Nanobody substitutions against a Tissierella helix-turn-helix protein

An isoleucine on one of the target's helices lies against both CDR1 and CDR2 of the starting nanobody. The target is an HTH cro/C1-type domain-containing protein from Tissierella, possibly just one domain of it. All structures and binding outcomes here come from computation, not experiment.

Target: MIITRELLINKRIENKLTQKNLAEIIGISQQMISLIETEKRKPTIEIAKRLEILFKTPMEELFPDIFSNIN

Starting nanobody: QVQLQESGGGLVQAGGSLRLTCALSERTDSFGVLGWFRQPPGKEREFVASLWTSDGITHYTDSVKGRFTISRDNAENTLYLQMNSLKTEDTAVYYCAAFDSDRSDRSGLYLYWGQGTQVTVSS

Folding the sequences together gives this model.
Amino acid sequence: MIITRELLINKRIENKLTQKNLAEIIGISQQMISLIETEKRKPTIEIAKRLEILFKTPMEELFPDIFSNIN
Amino acid sequence: QVQLQESGGGLVQAGGSLRLTCALSERTDSFGVLGWFRQPPGKEREFVASLWTSDGITHYTDSVKGRFTISRDNAENTLYLQMNSLKTEDTAVYYCAAFDSDRSDRSGLYLYWGQGTQVTVSS
């Protein structure tokens, strides 16, 4: 199954945040944000929770590739 | 509509202190994240500090760690930035920001900014 993190990227863009801005707000590196957005790295639970809080969007929707089989 | 207004900027000598205040139009708990950004002369706006309202966790850009403290007073609808040991490179227009993606009255506009307050640090 191929699942994208397109909603995560769109939430950042809708809020007019650069990857650098988002990384700094979360407290991680810009490189880590890039790897997470491009599906090259799984977020930690803490990072996923921070993104859920920031974008008021369930982490299951931001990371469907990780949570798609949890019902 | 969410409104943010900074105050407390001014001219200060290097090594001095300044406290910025951001008045919000509603309680700080209405937002997931509160923050301070700054725009130095001739440069793009850069992150300074953030405060996560759910658990009080803060983050700072490296150049201000140990010198700046972000805090809030929910009862007064106020966000603060205490700036100590100021350096000339801290000279900038400082903006407060509030993040609330649920407040989409218009497409794509979830991050709210203040108008800015000038901080000038002289040597």

Numbering runs sequentially along each chain, without an antibody scheme. Each trial makes one substitution in the incumbent, the best nanobody so far.

Q: Ser50 in CDR2 hydrogen-bonds to the backbone of target Ile25. Tighter or looser predicted binding with tyrosine in its place?

A: Looser. The variant finds no reliable pose, so its contacts are unknown. A ring may be too bulky this near the target's backbone.

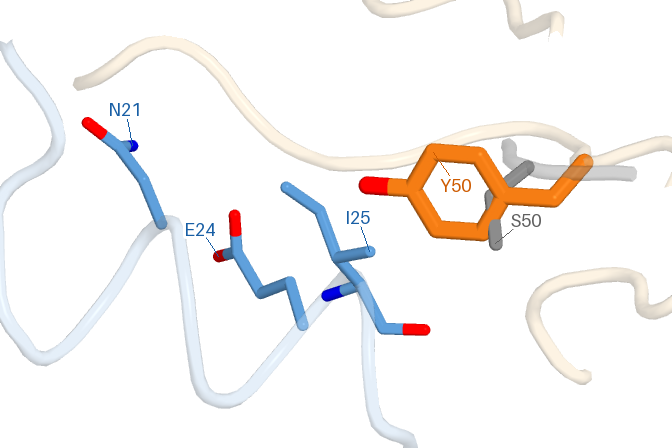
Tyrosine (orange) in place of Ser50 (gray), with target Asn21, Glu24 and Ile25 (blue). These views use one predicted model apiece and draw its polar contacts as dashes; the discussion ignores those that don't recur across predictions.

Q: Gly108 in CDR3 grazes target Glu14. Keep, cut or indifferent on glutamine in its place?

A: Indifferent; predicted binding is flat. Glutamine makes no lasting contact, and binder Asp102 loses its packing and salt bridge with target Lys56 at no evident cost.

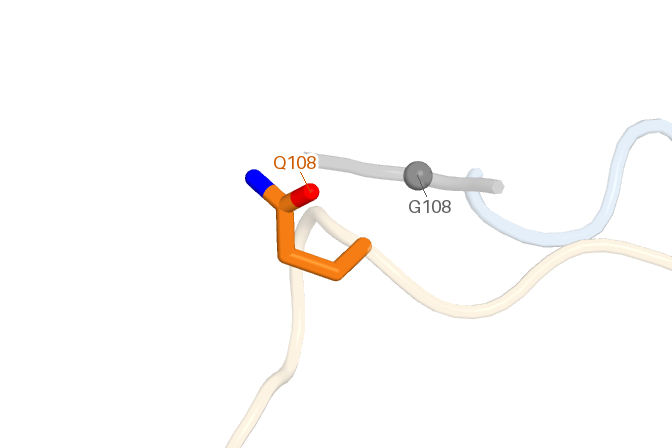
Glutamine in place of Gly108, with the old binder overlaid on the new pose.

Q: How would arginine in place of that same Gly108 change the interaction?

A: Predicted binding hardly changes. Arginine also finds no steady partner, suggesting that this position contributes little. Contacts shift elsewhere, with no net benefit.

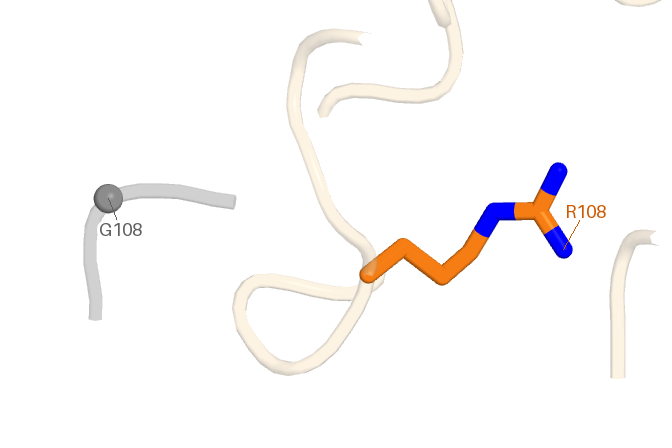
Arginine in place of Gly108, with the old binder overlaid on the new pose.

Q: Ile57 in CDR2 rests against target Arg50. Is a variant with leucine there tighter or looser than the incumbent?

A: Neither; modelled affinity is about equal. Leucine makes the same contact, so either greasy shape seems to serve.

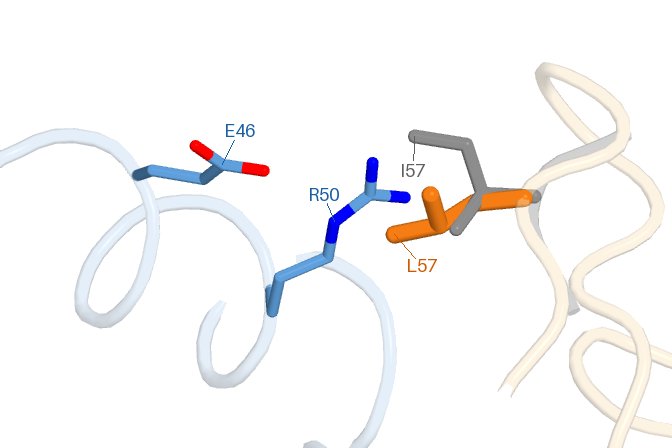
Leucine in place of Ile57, with target Glu46 and Arg50.

Q: Tyr110 in CDR3 lies against target Glu14 and Asn15. Does lysine in its place give the target a stronger partner?

A: No, an equivalent one by prediction. Lysine only brushes Asn15, while binder Leu109 gains contact with target Leu54. The ring apparently adds little.

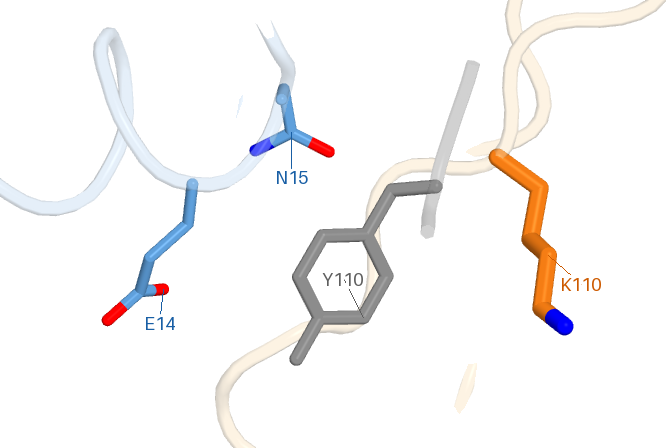
Lysine in place of Tyr110, with target Glu14 and Asn15.

Q: Ser54 in CDR2 just reaches target Ile53. Tighter or looser with lysine in its place?

A: Neither, as computed. Lysine's touch is equally faint, as might be expected at the interface rim.

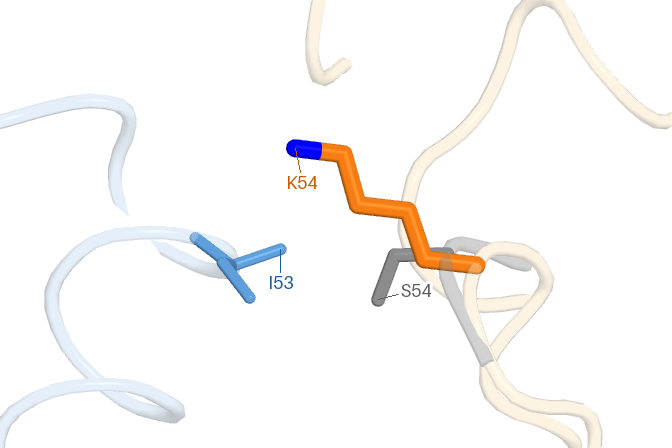
Lysine in place of Ser54, with target Ile53.

Q: Keep, cut or indifferent on asparagine in place of Tyr110, which leans on target Glu14 and Asn15?

A: Keep; predicted binding improves greatly, and this becomes the incumbent. Asn110 hydrogen-bonds to target Asn15 through both backbone and side chain, bonds to the backbone of target Leu54, and touches target Phe55. Binder Asp102 trades its salt bridge to target Lys56 for a backbone hydrogen bond. A short polar side chain probably lets the loop settle close enough to link Asn15 and Leu54.

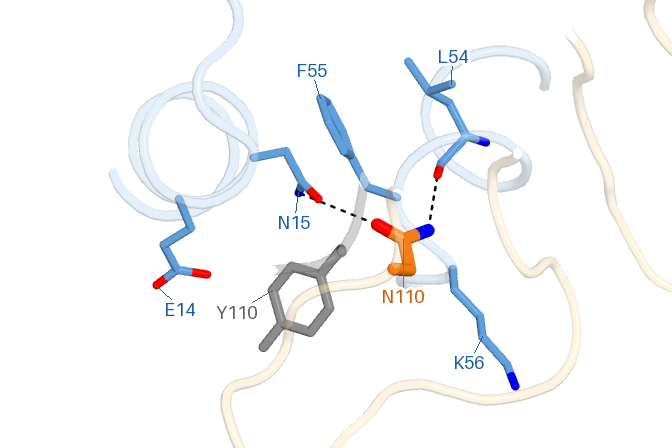
Asparagine in place of Tyr110, with target Glu14, Asn15, Leu54, Phe55 and Lys56.

Q: Leu109 in CDR3 now contacts target Glu14 and Asn15. How would valine in its place change the interaction?

A: It is predicted to strengthen it, and Val109 joins Asn110 in the incumbent. Valine touches only Glu14, and the backbone of binder Asp105 gains a hydrogen bond to target Lys56. The smaller side chain may help CDR3 seat itself.

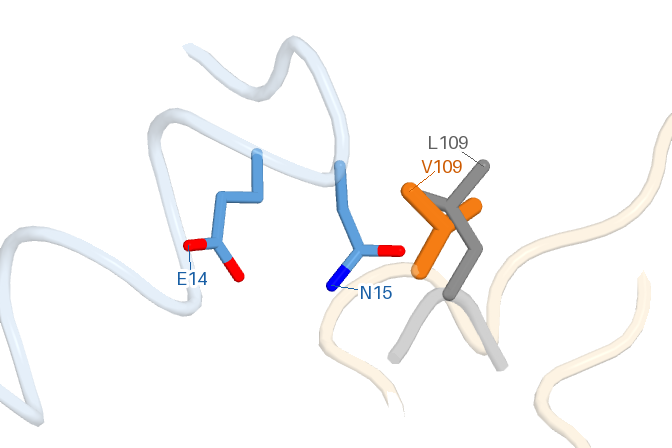
Valine in place of Leu109, with target Glu14 and Asn15.

Q: Asn110 bonds to target Asn15 and the Leu54 backbone, and now rests on target Lys56. Is a variant with threonine there tighter or looser than the incumbent?

A: Looser in the model, so asparagine stays. Threonine keeps all these contacts and adds target Phe55, so the contacts do not explain the loss.

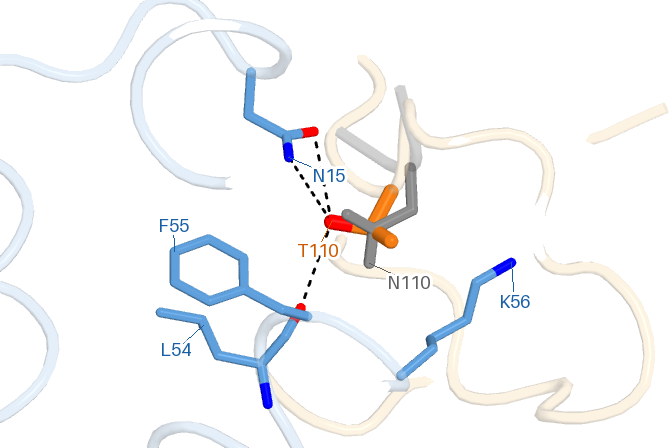
Threonine in place of Asn110, with target Asn15, Leu54, Phe55 and Lys56.

Q: Leu111 in CDR3 packs against target Asn15 and Leu17, and its backbone bonds to Asn15. Does asparagine in its place make a stronger partner?

A: No, a much weaker one by prediction. Asparagine adds a hydrogen bond to the Asn15 backbone but loses Leu17. The extra bond apparently cannot replace that hydrophobic contact.

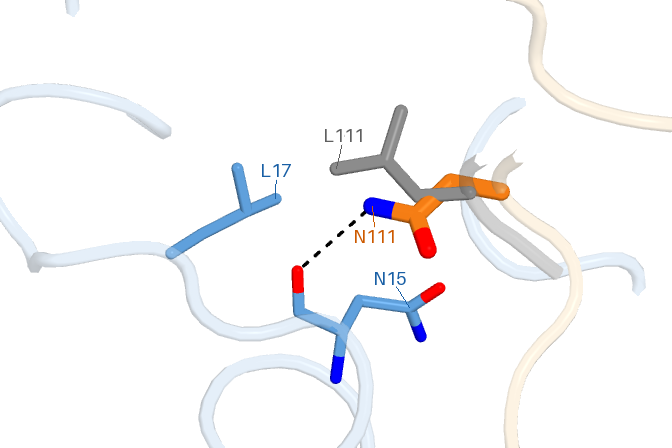
Asparagine in place of Leu111, with target Asn15 and Leu17.

Q: Tighter or looser with tyrosine in place of the same Leu111?

A: Far looser, as computed. Tyrosine lies against target Asn15 and Lys16, missing Leu17 and losing the backbone bond to Asn15. Binder Asp102 and Asp105 also lose their backbone bonds to target Lys56. Both replacements give up Leu17, suggesting that leucine's fit there matters.

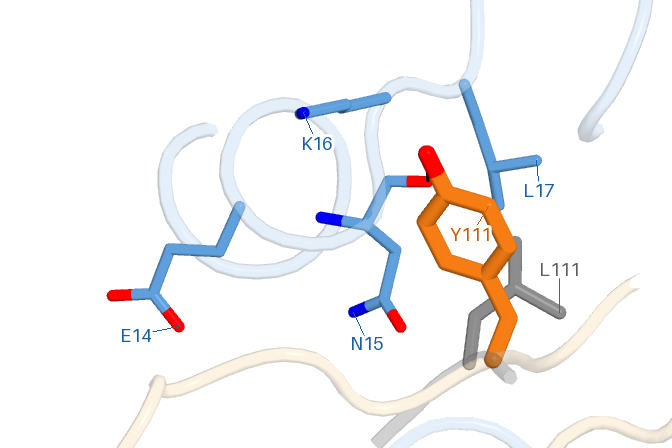
Tyrosine in place of Leu111, with target Glu14, Asn15, Lys16 and Leu17.

Q: Keep, cut or indifferent on phenylalanine in place of Asn110, the link between target Asn15 and Leu54?

A: Cut; predicted binding worsens sharply. Phenylalanine merely skims Asn15, and backbone bonds from binder Asp105 and Leu111 vanish too. As with the original tyrosine, a ring seems unable to support this polar network.

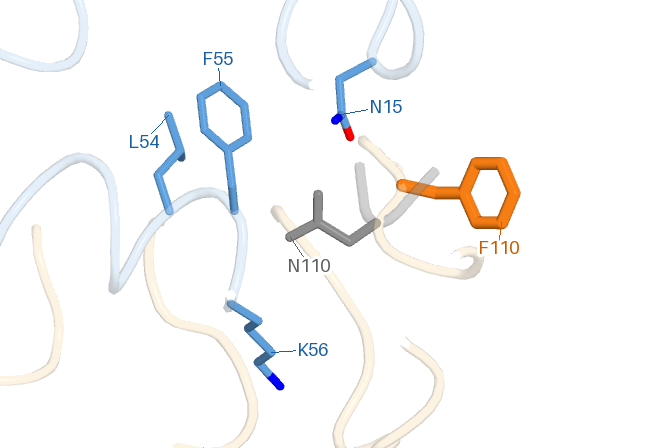
Phenylalanine in place of Asn110, with target Asn15, Leu54, Phe55 and Lys56.

Q: Arg103 in CDR3 forms a salt bridge with target Glu52. How would tyrosine in its place change the interaction?

A: The prediction barely moves. Tyrosine rests on target Lys56 instead, so the bridge looks replaceable.

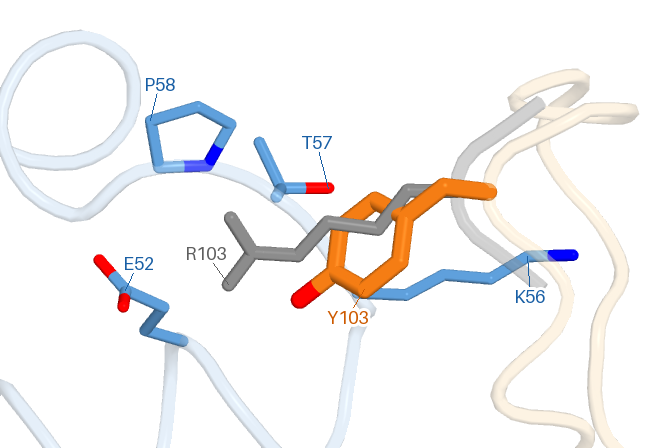
Tyrosine in place of Arg103, with target Glu52, Lys56, Thr57 and Pro58.

Q: With tryptophan in place of that same Arg103, is the variant tighter or looser than the incumbent?

A: Neither; computed affinity is similar. The ring spreads over target Glu52, Lys56, Thr57 and Pro58, perhaps only offsetting the lost charge pair.

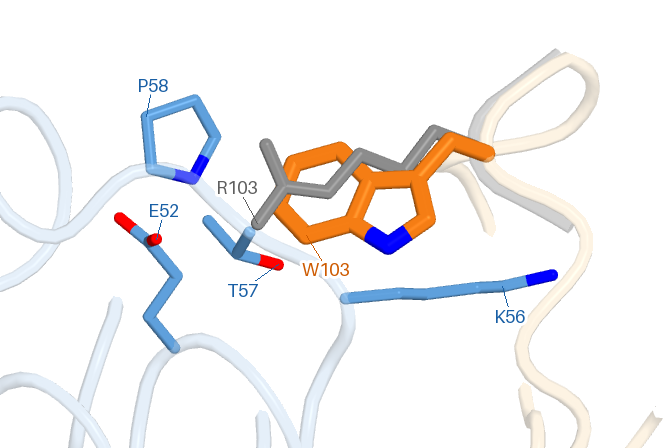
Tryptophan in place of Arg103, with target Glu52, Lys56, Thr57 and Pro58.

Q: Asp100 in CDR3 forms a salt bridge with target Lys56. Does glutamate in its place make a stronger partner?

A: No, a comparable one in the model. Glutamate keeps the bridge and binder Asp105 adds another to Lys56, yet extra charge pairing seems to bring little.

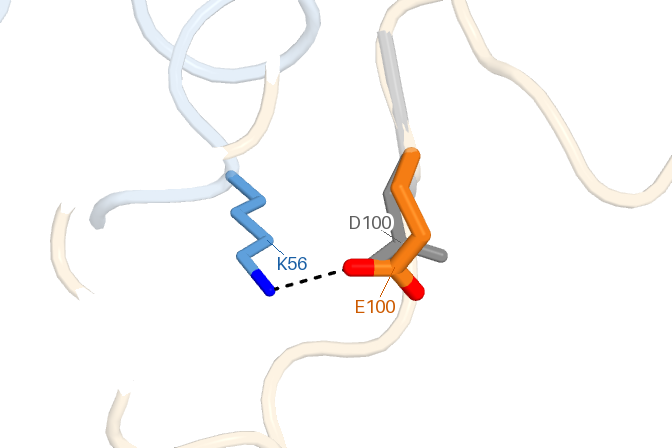
Glutamate in place of Asp100, with target Lys56.

Q: Val33 in CDR1 sits against target Leu54. Tighter or looser with tyrosine in its place?

A: Much looser, by prediction. Tyrosine touches both Leu54 and target Ile25, but binder Phe47 and Ser50 lose their hold on Ile25, including the serine's hydrogen bond. The ring probably crowds an already filled patch.

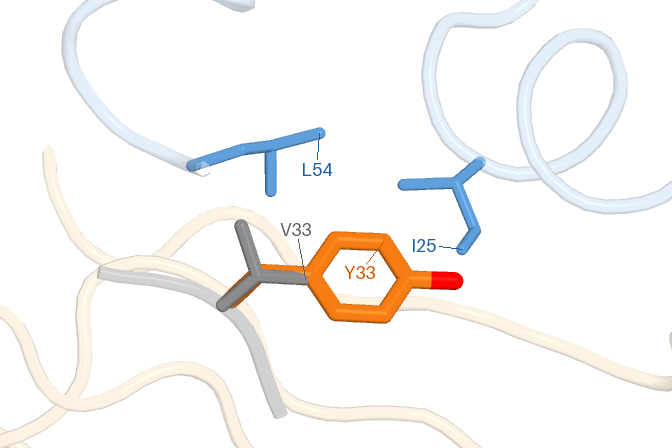
Tyrosine in place of Val33, with target Ile25 and Leu54.

Q: Keep, cut or indifferent on tyrosine in place of Asp100, the partner of target Lys56?

A: Indifferent; modelled binding is level. Tyrosine scarcely reaches Lys56, and binder Arg106 loses its salt bridge to target Glu61. These charge pairs appear dispensable, perhaps because water competes for them.

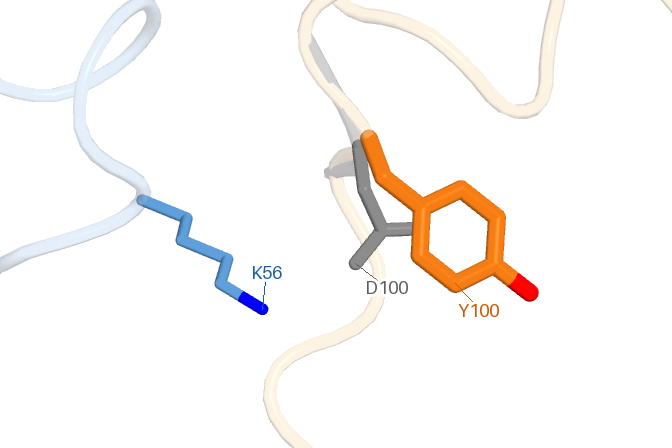
Tyrosine in place of Asp100, with target Lys56.

The best design carries valine in place of Leu109 and asparagine in place of Tyr110. It is predicted to bind far better than the start, with a confidently modelled interface.

Best design: QVQLQESGGGLVQAGGSLRLTCALSERTDSFGVLGWFRQPPGKEREFVASLWTSDGITHYTDSVKGRFTISRDNAENTLYLQMNSLKTEDTAVYYCAAFDSDRSDRSGVNLYWGQGTQVTVSS

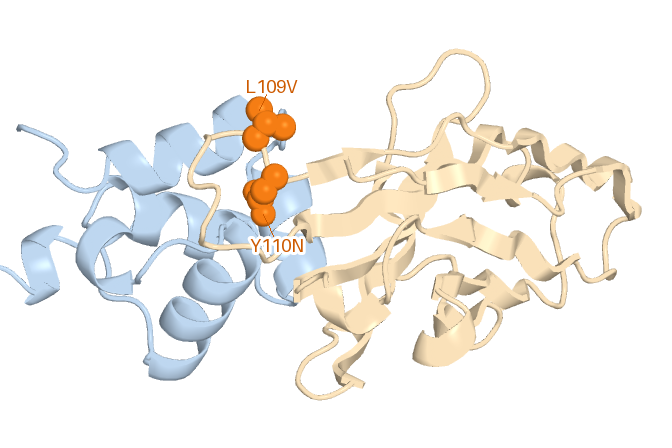
The final complex, with the target pale blue, the binder pale orange and the changed side chains as orange spheres.

The predictions favor a binder that covers the target's hydrophobic Ile25 and Leu54 without crowding them. Small Val33 and Ser50 do this alongside the binder's untested aromatics Phe37, Phe47, Trp52 and Phe99. In CDR3, they favor asparagine at 110 to link target Asn15 with the Leu54 backbone, compact valine at 109 beside target Glu14, and leucine at 111 against target Leu17.

Binder positions 54, 57, 100, 103 and 108 tolerate the substitutions tried but gain nothing, even from an added salt bridge or broader packing. The predictions argue against tyrosine at binder positions 33, 50 and 111, asparagine at 111, and rings or long side chains at 110, where even threonine falls short of asparagine.